Editing a minibinder against a Campylobacter DUF1176 protein

The starting design was a 72-residue minibinder with an N-terminal loop and two helices, set against a DUF1176 domain-containing protein from Campylobacter curvus.

Target sequence: MAKNARVTGAFEGTKTARAKARDKKVKFIGELQNVTRDDLRFEQIFKILKKLPESEKCDIFDGDSPWFKDDSFMQIQKIDKNRTLVQARCQMTGYIPTALVVVVMDDDLSQVSFVTTDFNGTDENGDLRHESKVCGGSEWYHKTAVWDGEKFVVVEDRFSGPCSSGEAGGAWNFPIITGKVAE

Starting binder: GYFEFSGKLLQREIRIYYYKKNIREFKEELKYLQEQAIEHPENLEGYMKNIDWVIEMIEDIKRDLKEAEAEQ

Predicted starting complex, target first:
């Protein structure tokens, strides 16, 4: 029967394909909400997140992080009548925050259809957004993914190119979330 | 920015924790870069530019930390 495919959010389409994907954006039906420790679903959701291989890098999931204890650690937003976006704070290393973002089925939260750690989280428009820079600002990354009704599609994926002084061991020791400008 | 999510600034206590953590991480990176600059003089100019950037980041984060500590 049909498999519940996981999509990491990587998309290297042409400028025209990205413009078409942006035009097909479908808004989420729900508001962004914190899932606090006294929410009945916190433990159920967190258990699911911890089973994902992508969560292994999430040092914020360590109980010692003060962000883990904050009300903004885990957030949800209803996508449509059947699906919910979940995001939990994953890393804050090298001054670059990331979130573990997943899409789950409301009637079986163990059914995960999308997983990524490539973004800071959602922005004010519900889009997945990443911004970072290194090497004095001469190396930067900008990435945006939008929901098209079925999956997240990358519609902006811009990379300055490596800085000319980016030899081994420089800013490369920090987790850098990268993408490519597809032409 | 880095500590604003959905238009809301993270709590002072959390910002201070991560300012301190990130300063330590950049200081470790600085030590690594200084060692590499000595070991690989053929790449000195590149390592020195990265060293300058890391020093700038440390000073910027220290400024933010000082401001956050003064918010009480």
């Amino acid at each position: 029967m049909a498999k519940n495919a996981r999509v990491t959010g990587a998309f290297e389409g042409t400028k025209t394909a990205r413009a078409k994907a942006r035009d097909k954006k479908v808004k989420f039906i729900g508001e962004l909400q914190n899932v606090t420790r006294d929410d009945l679903r916190f433990e159920q959701i967190f258990k699911i997140l911890k089973k994902l291989p992508e969560s292994e890098k999430c040092d914020i999931f360590d109980g010692d992080s003060p962000w883990f204890k904050d009300d903004s650690f885990m957030q949800i937003q209803k996508i449509d009548k059947n699906r919910t976006l979940v995001q939990a704070r994953c890393q804050m290393t090298g001054y670059i925050p990331t979130a573990l973002v997943v899409v789950v089925m409301d009637d079986d939260l163990s059914q995960v259809s999308f997983v990524t750690t490539d973004f800071n989280g959602t922005d004010e428009n519900g889009d997945l957004r990443h911004e970072s820079k290194v090497c004095g600002g001469s190396e930067w990354y900008h990435k945006t993914a939008v929901w098209d009704g079925e999956k997240f599609v990358v519609v902006e994926d811009r990379f300055s190119g490596p800085c000319s002084s980016g030899e081994a061991g420089g800013a490369w020791n920090f987790p850098i979330i990268t993408g490519k400008v597809a032409e | 920015g880095y500590f604003e999510f959905s238009g809301k600034l993270l709590q002072r206590e959390i910002r201070i924790y991560y300012y301190k953590k990130n300063i330590r991480e950049f200081k470790e990176e600085l030590k690594y870069l200084q060692e590499q600059a000595i070991e690989h003089p053929e790449n000195l100019e590149g390592y020195m530019k990265n060293i300058d950037w890391v020093i700038e980041m440390i000073e910027d984060i220290k400024r933010d930390l000082k401001e956050a500590e003064a918010e009480q």

The binder's loop and first helix lay across two target patches, one around P66 and W67 and another running from M92 to Y95. Its second helix reached the target's Y95 from another position and also touched G136 and S165.

All structures and effects here were computed by comparing predicted interfaces, and none was measured. Each mutant was made from the best design so far, called the reference, and judged against it.

The first mutant combined N22→F and N43→H, and was predicted to enhance affinity. In the binder's first helix, N22 had touched only the target's Y95, whereas F22 lay against M92, T93, G94 and Y95. A broad, nonpolar ring plausibly covered this stretch better than a small amide. H43, in a loop, lost the asparagine's contact with the target's E167. The contacts pointed to F22, though it was not tested alone. Both edits were carried forward.

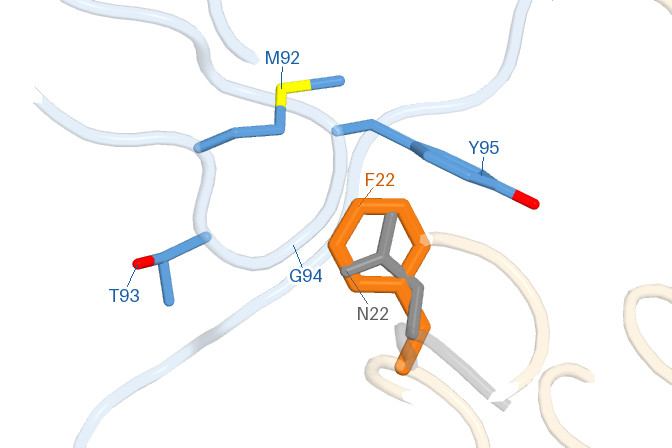
N22→F beside target M92, T93, G94 and Y95, with the old side chain gray, the new one orange and target residues blue. The close-ups each come from a single predicted structure, whose polar contacts are dashed; only those that persist from model to model count as bonds in the text.

With F22→Y and E25→D, the expectation was weaker binding than the reference. Y22 made hydrogen bonds to the backbone of target M92 and Y95 but stopped packing against M92 and T93. The shorter D25 lost the glutamate's faint contact with T93 and G94. The binder shifted, and its W53 left the target's C163 and S165. The new hydrogen bonds apparently did not repay the lost packing, and the reference stayed.

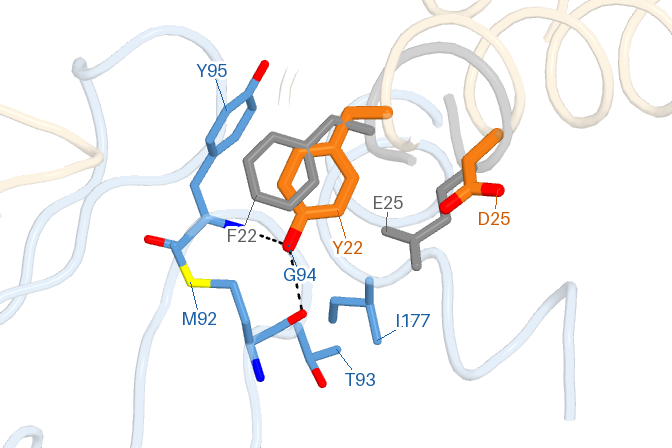
F22→Y and E25→D near target M92, T93, G94 and Y95.

All told, the E4→A and I14→K mutant bound far more weakly in the model. E4 had no lasting target contact, but I14, in the first helix, had nestled against the target's P66, W67 and D70. The mutant could not be placed reliably, so its contacts were unknown. A long, charged lysine may have fitted poorly against the two rings, even with an aspartate nearby.

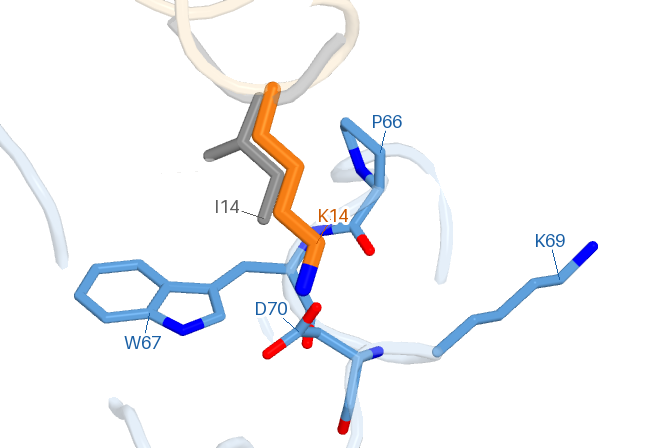
I14→K, overlaid on the earlier pose, with target P66, W67, K69 and D70.

Next came L10→F and Y32→L, classed by the prediction as strongly affinity-reducing. L10, in the binder's loop, had rested on the target's W67, while Y32 had no regular contact. No dependable binding arrangement emerged. Phenylalanine kept the nonpolar character, so its shape may have been the trouble, although losing Y32 could also have disturbed the binder's own fold.

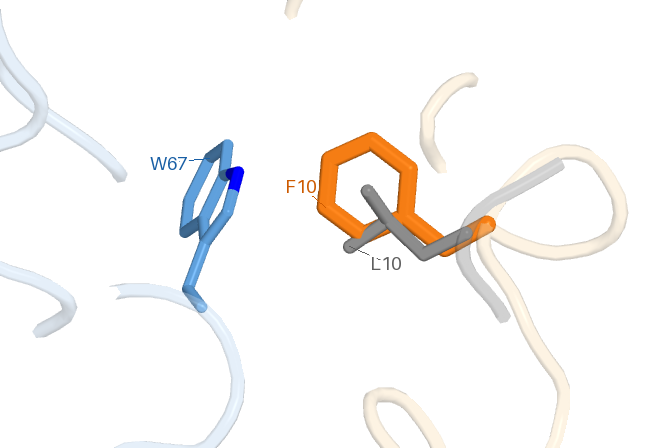
L10→F beside target W67.

One would have expected the I14→R and L33→M mutant to bind much less tightly. It replaced two branched side chains in the first helix, one on the target's P66 and W67 and the other on F174, and its position on the target became uncertain. Arginine can pair with aspartate or stack on tryptophan, but neither possibility rescued this pair of edits.

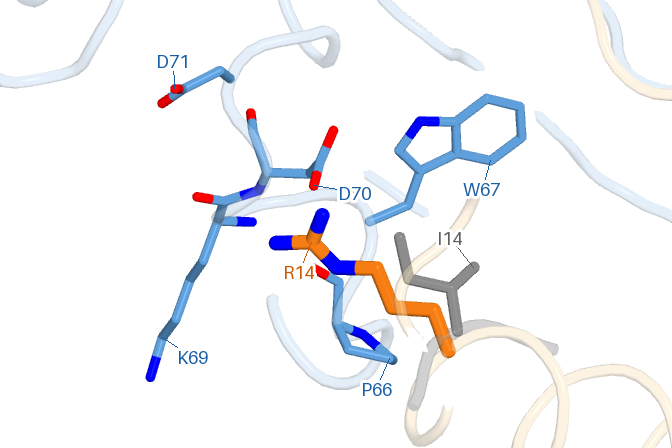
I14→R, overlaid on the earlier pose, near target P66, W67 and D70.

Taken together, I14→L and K21→Y gave far weaker predicted binding, with no settled placement. K21 had only grazed the target's D59, M92 and T93, and a tyrosine there added a rigid ring. Leucine matches isoleucine in size and greasiness but branches farther from the backbone. If position 14 was responsible, the P66 and W67 patch was selecting for shape as well as nonpolar character.

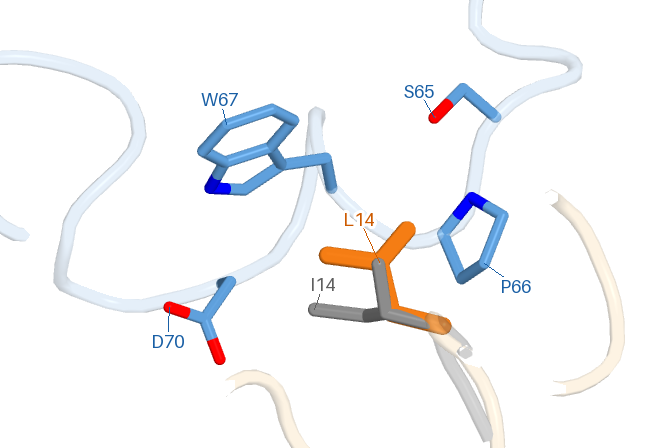
I14→L, overlaid on the earlier pose, with target S65, P66, W67 and D70.

The mutant carrying Y18→M and K21→M was predicted to reduce affinity sharply. The binder's Y18 had bridged the two target patches, hydrogen-bonding to S65 while packing against W67 and M92. Methionine offered neither a hydroxyl nor a flat ring, and at position 21 it removed a charge near the target's D59. Either loss could help explain why the model found no convincing fit.

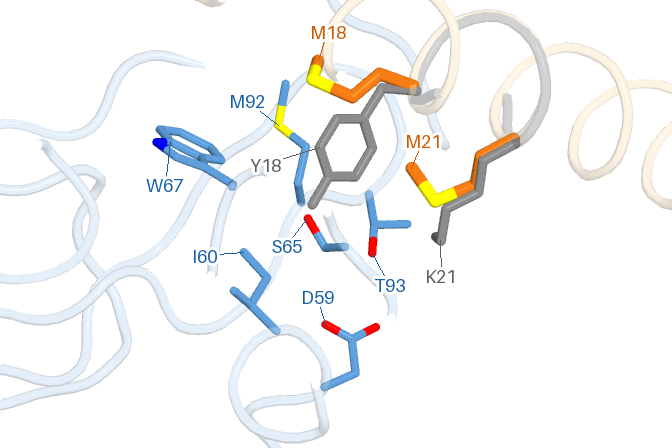
Y18→M and K21→M, overlaid on the earlier pose, among target D59, S65, W67, M92 and T93.

For F3→R with F5→G, much weaker binding was expected. In the binder's loop, F3 had covered the target's M92 and Y95, and F5 had lain against W67 and R89. The edits removed both rings, leaving a charge at one position and a flexible backbone at the other. The mutant had no well-defined place on the target, consistent with the loop losing two nonpolar anchors.

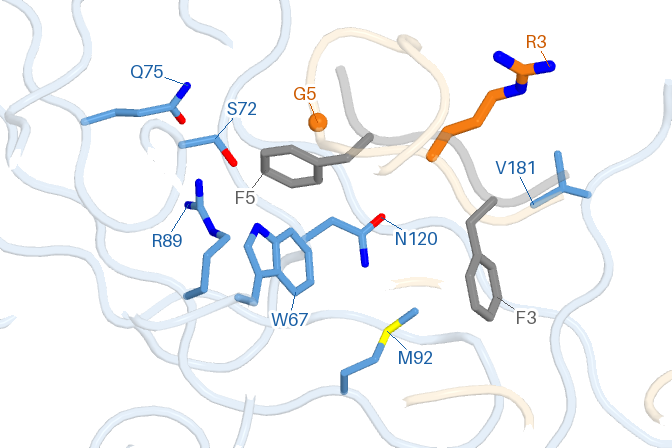
F3→R and F5→G, overlaid on the earlier pose, near target W67, R89 and M92.

Overall, Y17→A with F22→Y bound far more weakly in the model, which could not position it with confidence. The binder's Y17 had spread over the target's D64, S65 and P66, a surface that alanine is too small to cover. Y22 had already appeared in a mutant with a milder predicted loss, which cast suspicion on A17 without isolating it.

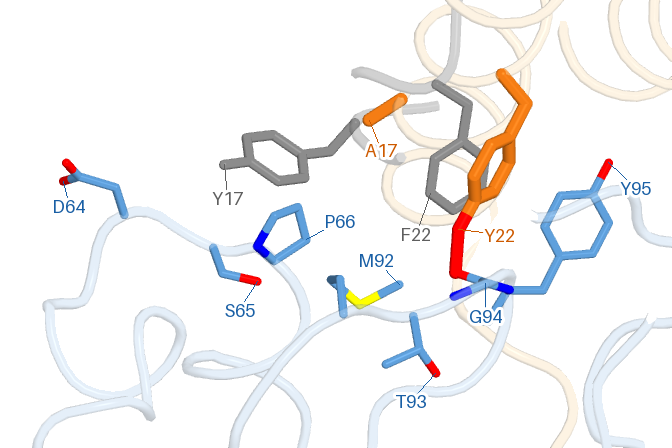
Y17→A and F22→Y with target D64 to P66 and M92 to Y95.

The pairing of E25→R and D64→H was classed as affinity-reducing in the prediction. R25 packed on the target's Y95 in place of the glutamate's light touch on T93 and G94. Binder position 64, in the second helix, had no stable contact before or after. The binder shifted, gaining contacts with target P175, A168 and G136, while its Y17 left the target's D64 and its W53 left C163 and S165. These exchanges did not clearly explain the result.

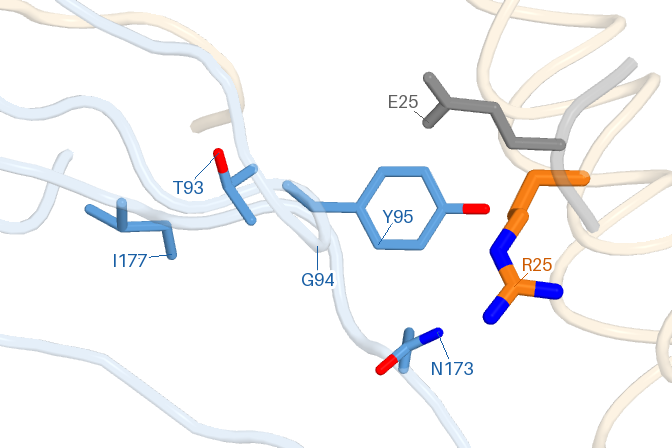
E25→R near target T93, G94 and Y95.

The I14→M and F26→Q mutant was expected to hold the target far less tightly, and it yielded no reliable arrangement. Methionine is nonpolar but unbranched and flexible, so it may not have reproduced isoleucine's compact fit against the target's P66 and W67. F26 had no consistent target contact in the reference, though making it polar could have affected packing within the binder.

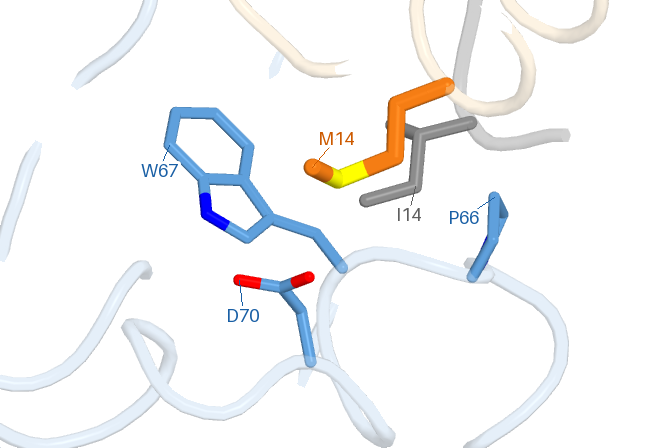
I14→M with target P66, W67 and D70.

On balance, L10→I with K21→A came out far weaker in predicted binding, and its placement was unresolved. Isoleucine moved the branch point of the side chain that had rested on the target's W67. Alanine removed the lysine's reach toward D59, M92 and T93. Both earlier contacts looked modest and did not readily account for so large a change.

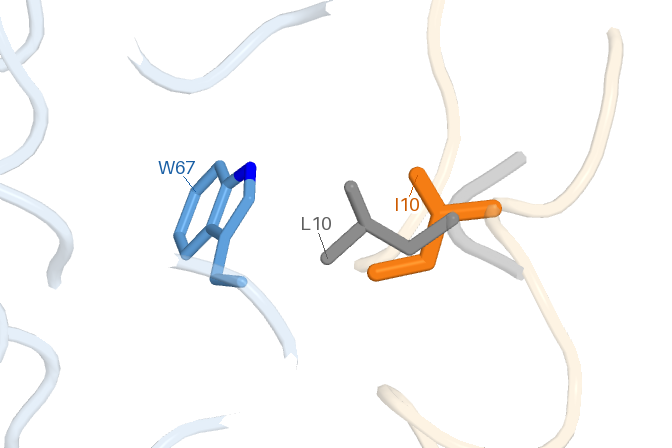
L10→I, overlaid on the earlier pose, beside target W67.

L10→I was then paired with Y17→E, and the predicted effect was a steep drop in affinity. Besides altering the contact with target W67, this swapped the ring lying on D64, S65 and P66 for an acid, which the target's D64 might repel. Again no trustworthy fit appeared. Both I10 mutants had fared badly, but each carried another plausible cause.

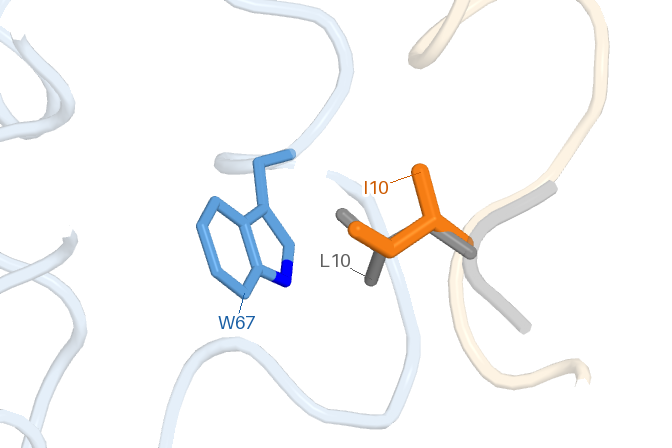
L10→I from the mutant with Y17→E, overlaid on the earlier pose, beside target W67.

One would have expected F5→K with Y18→D to bind far more weakly too. Both binder rings had packed on the target's W67, with F5 also meeting R89 and Y18 reaching S65 and M92. The model could not settle the mutant on the target. Charged groups are costly to bury, and neither replacement supplied the flat surface that these positions seemed to need.

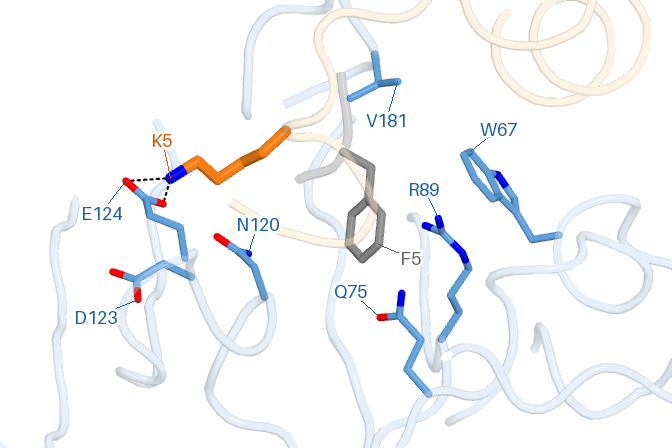
F5→K near target W67, Q75, R89 and N120.

In sum, the Y18→V and L33→F mutant showed much weaker modelled binding and no secure placement. Valine was probably too short to span the target's W67 and M92, and its side chain could not hydrogen-bond to S65. F33 put a larger ring where leucine had met the target's F174. Every mutant lacking Y18 had fared poorly, always with a second edit present.

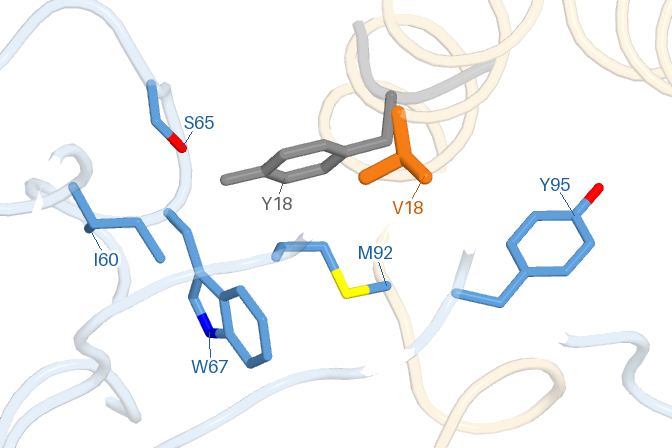
Y18→V, overlaid on the earlier pose, with target S65, W67, M92 and Y95.

The mutant with G7→K and L9→D was predicted to enhance affinity greatly. Neither loop position had held a steady contact. K7 now packed against the target's E183, an opposite charge, while D9 remained free of the target. The binder shifted and its loop contacts were rearranged. F3 left the target's M92 and Y95 for W67, S72, Q75 and R89, while F5 moved from W67 onto M92 and Y95. The backbone of G1 hydrogen-bonded to target Q75 and Q87, and Y2 gained N120.

Replacing a flexible glycine and making a nonpolar position water-friendly may have favored this loop arrangement, though the two contributions could not be separated. This mutant became the reference.

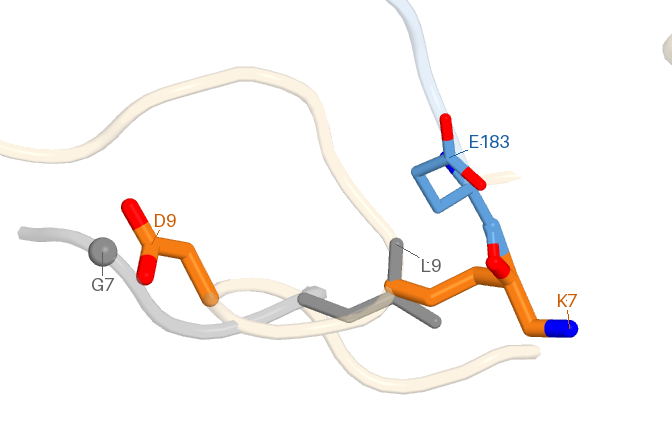
G7→K and L9→D with target E183, the old binder overlaid on the new pose.

Against that reference, Y17→D with I61→Q was expected to bind much more weakly, and it could not be positioned reliably. Aspartate removed the ring covering the target's D64, S65 and P66 and brought a like charge near D64. In the second helix, glutamine replaced a nonpolar contact with the target's Y95. The edits plausibly undermined both patches at once.

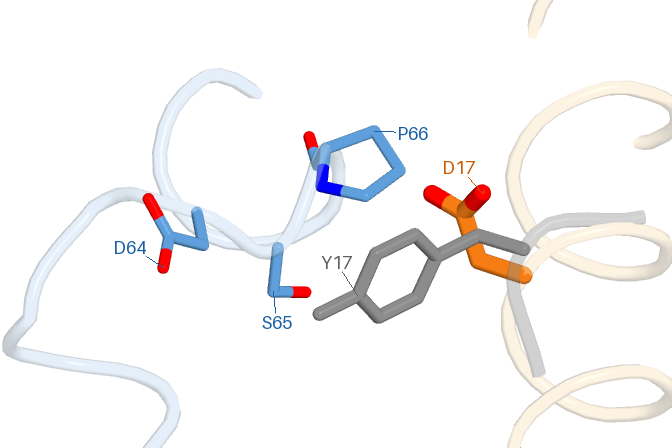
Y17→D, overlaid on the earlier pose, with target D64, S65 and P66.

All told, S6→I with Q11→M bound far more weakly in the prediction, with no clear resting place. In the binder's loop, S6 had just brushed the target's A182 and E183, and Q11 had brushed D70. Such faint contacts explained little. Nonpolar side chains may have suited these acidic surroundings poorly, or changed the loop's preferred shape.

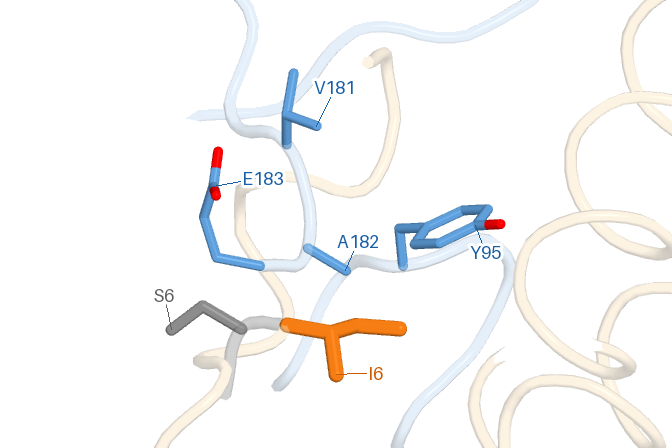
S6→I, overlaid on the earlier pose, near target Y95, V181, A182 and E183.

The best design overall carried G7→K, L9→D, N22→F and N43→H. It was predicted to bind far better than the start, with a confidently modelled interface.

Final binder: GYFEFSKKDLQREIRIYYYKKFIREFKEELKYLQEQAIEHPEHLEGYMKNIDWVIEMIEDIKRDLKEAEAEQ

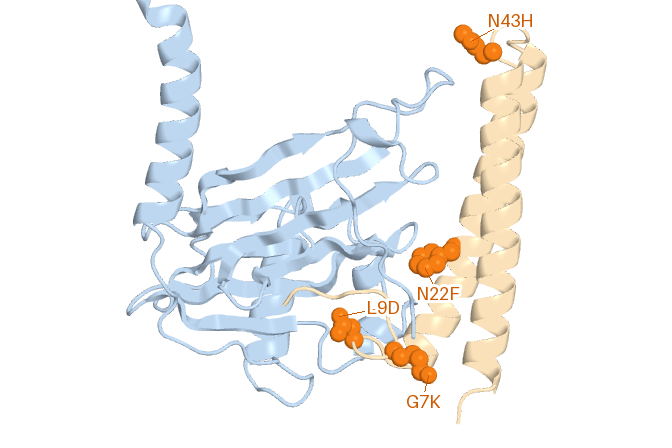
The final complex, with the target pale blue, the binder pale orange and side chains that differ from the start as orange spheres.

The predictions favored a binder that covered both target patches with well-fitted nonpolar side chains. Around the target's P66 and W67, that meant leucine at binder position 10, isoleucine at 14 and tyrosine at 17, with Y18 bonding to S65 and reaching M92. Along the target's M92 to Y95, it meant phenylalanine at 22, supported by F5, Y19 and I61, with K21 and E25 long enough to hydrogen-bond to the target backbone.

In the binder's loop, the predictions favored rings at positions 2, 3 and 5, with the backbone of the first three residues bonding to target strands at Q75, Q87, R89, N120 and T122. They also favored lysine at 7, facing the target's E183, together with aspartate at 9, and keeping positions 6 and 11 polar.

They argued against shrinking or charging the interface rings, placing acids near the target's D64, and assuming that similar nonpolar residues were interchangeable at 10 or 14. Because edits always came in pairs, these preferences remained inferences about individual positions.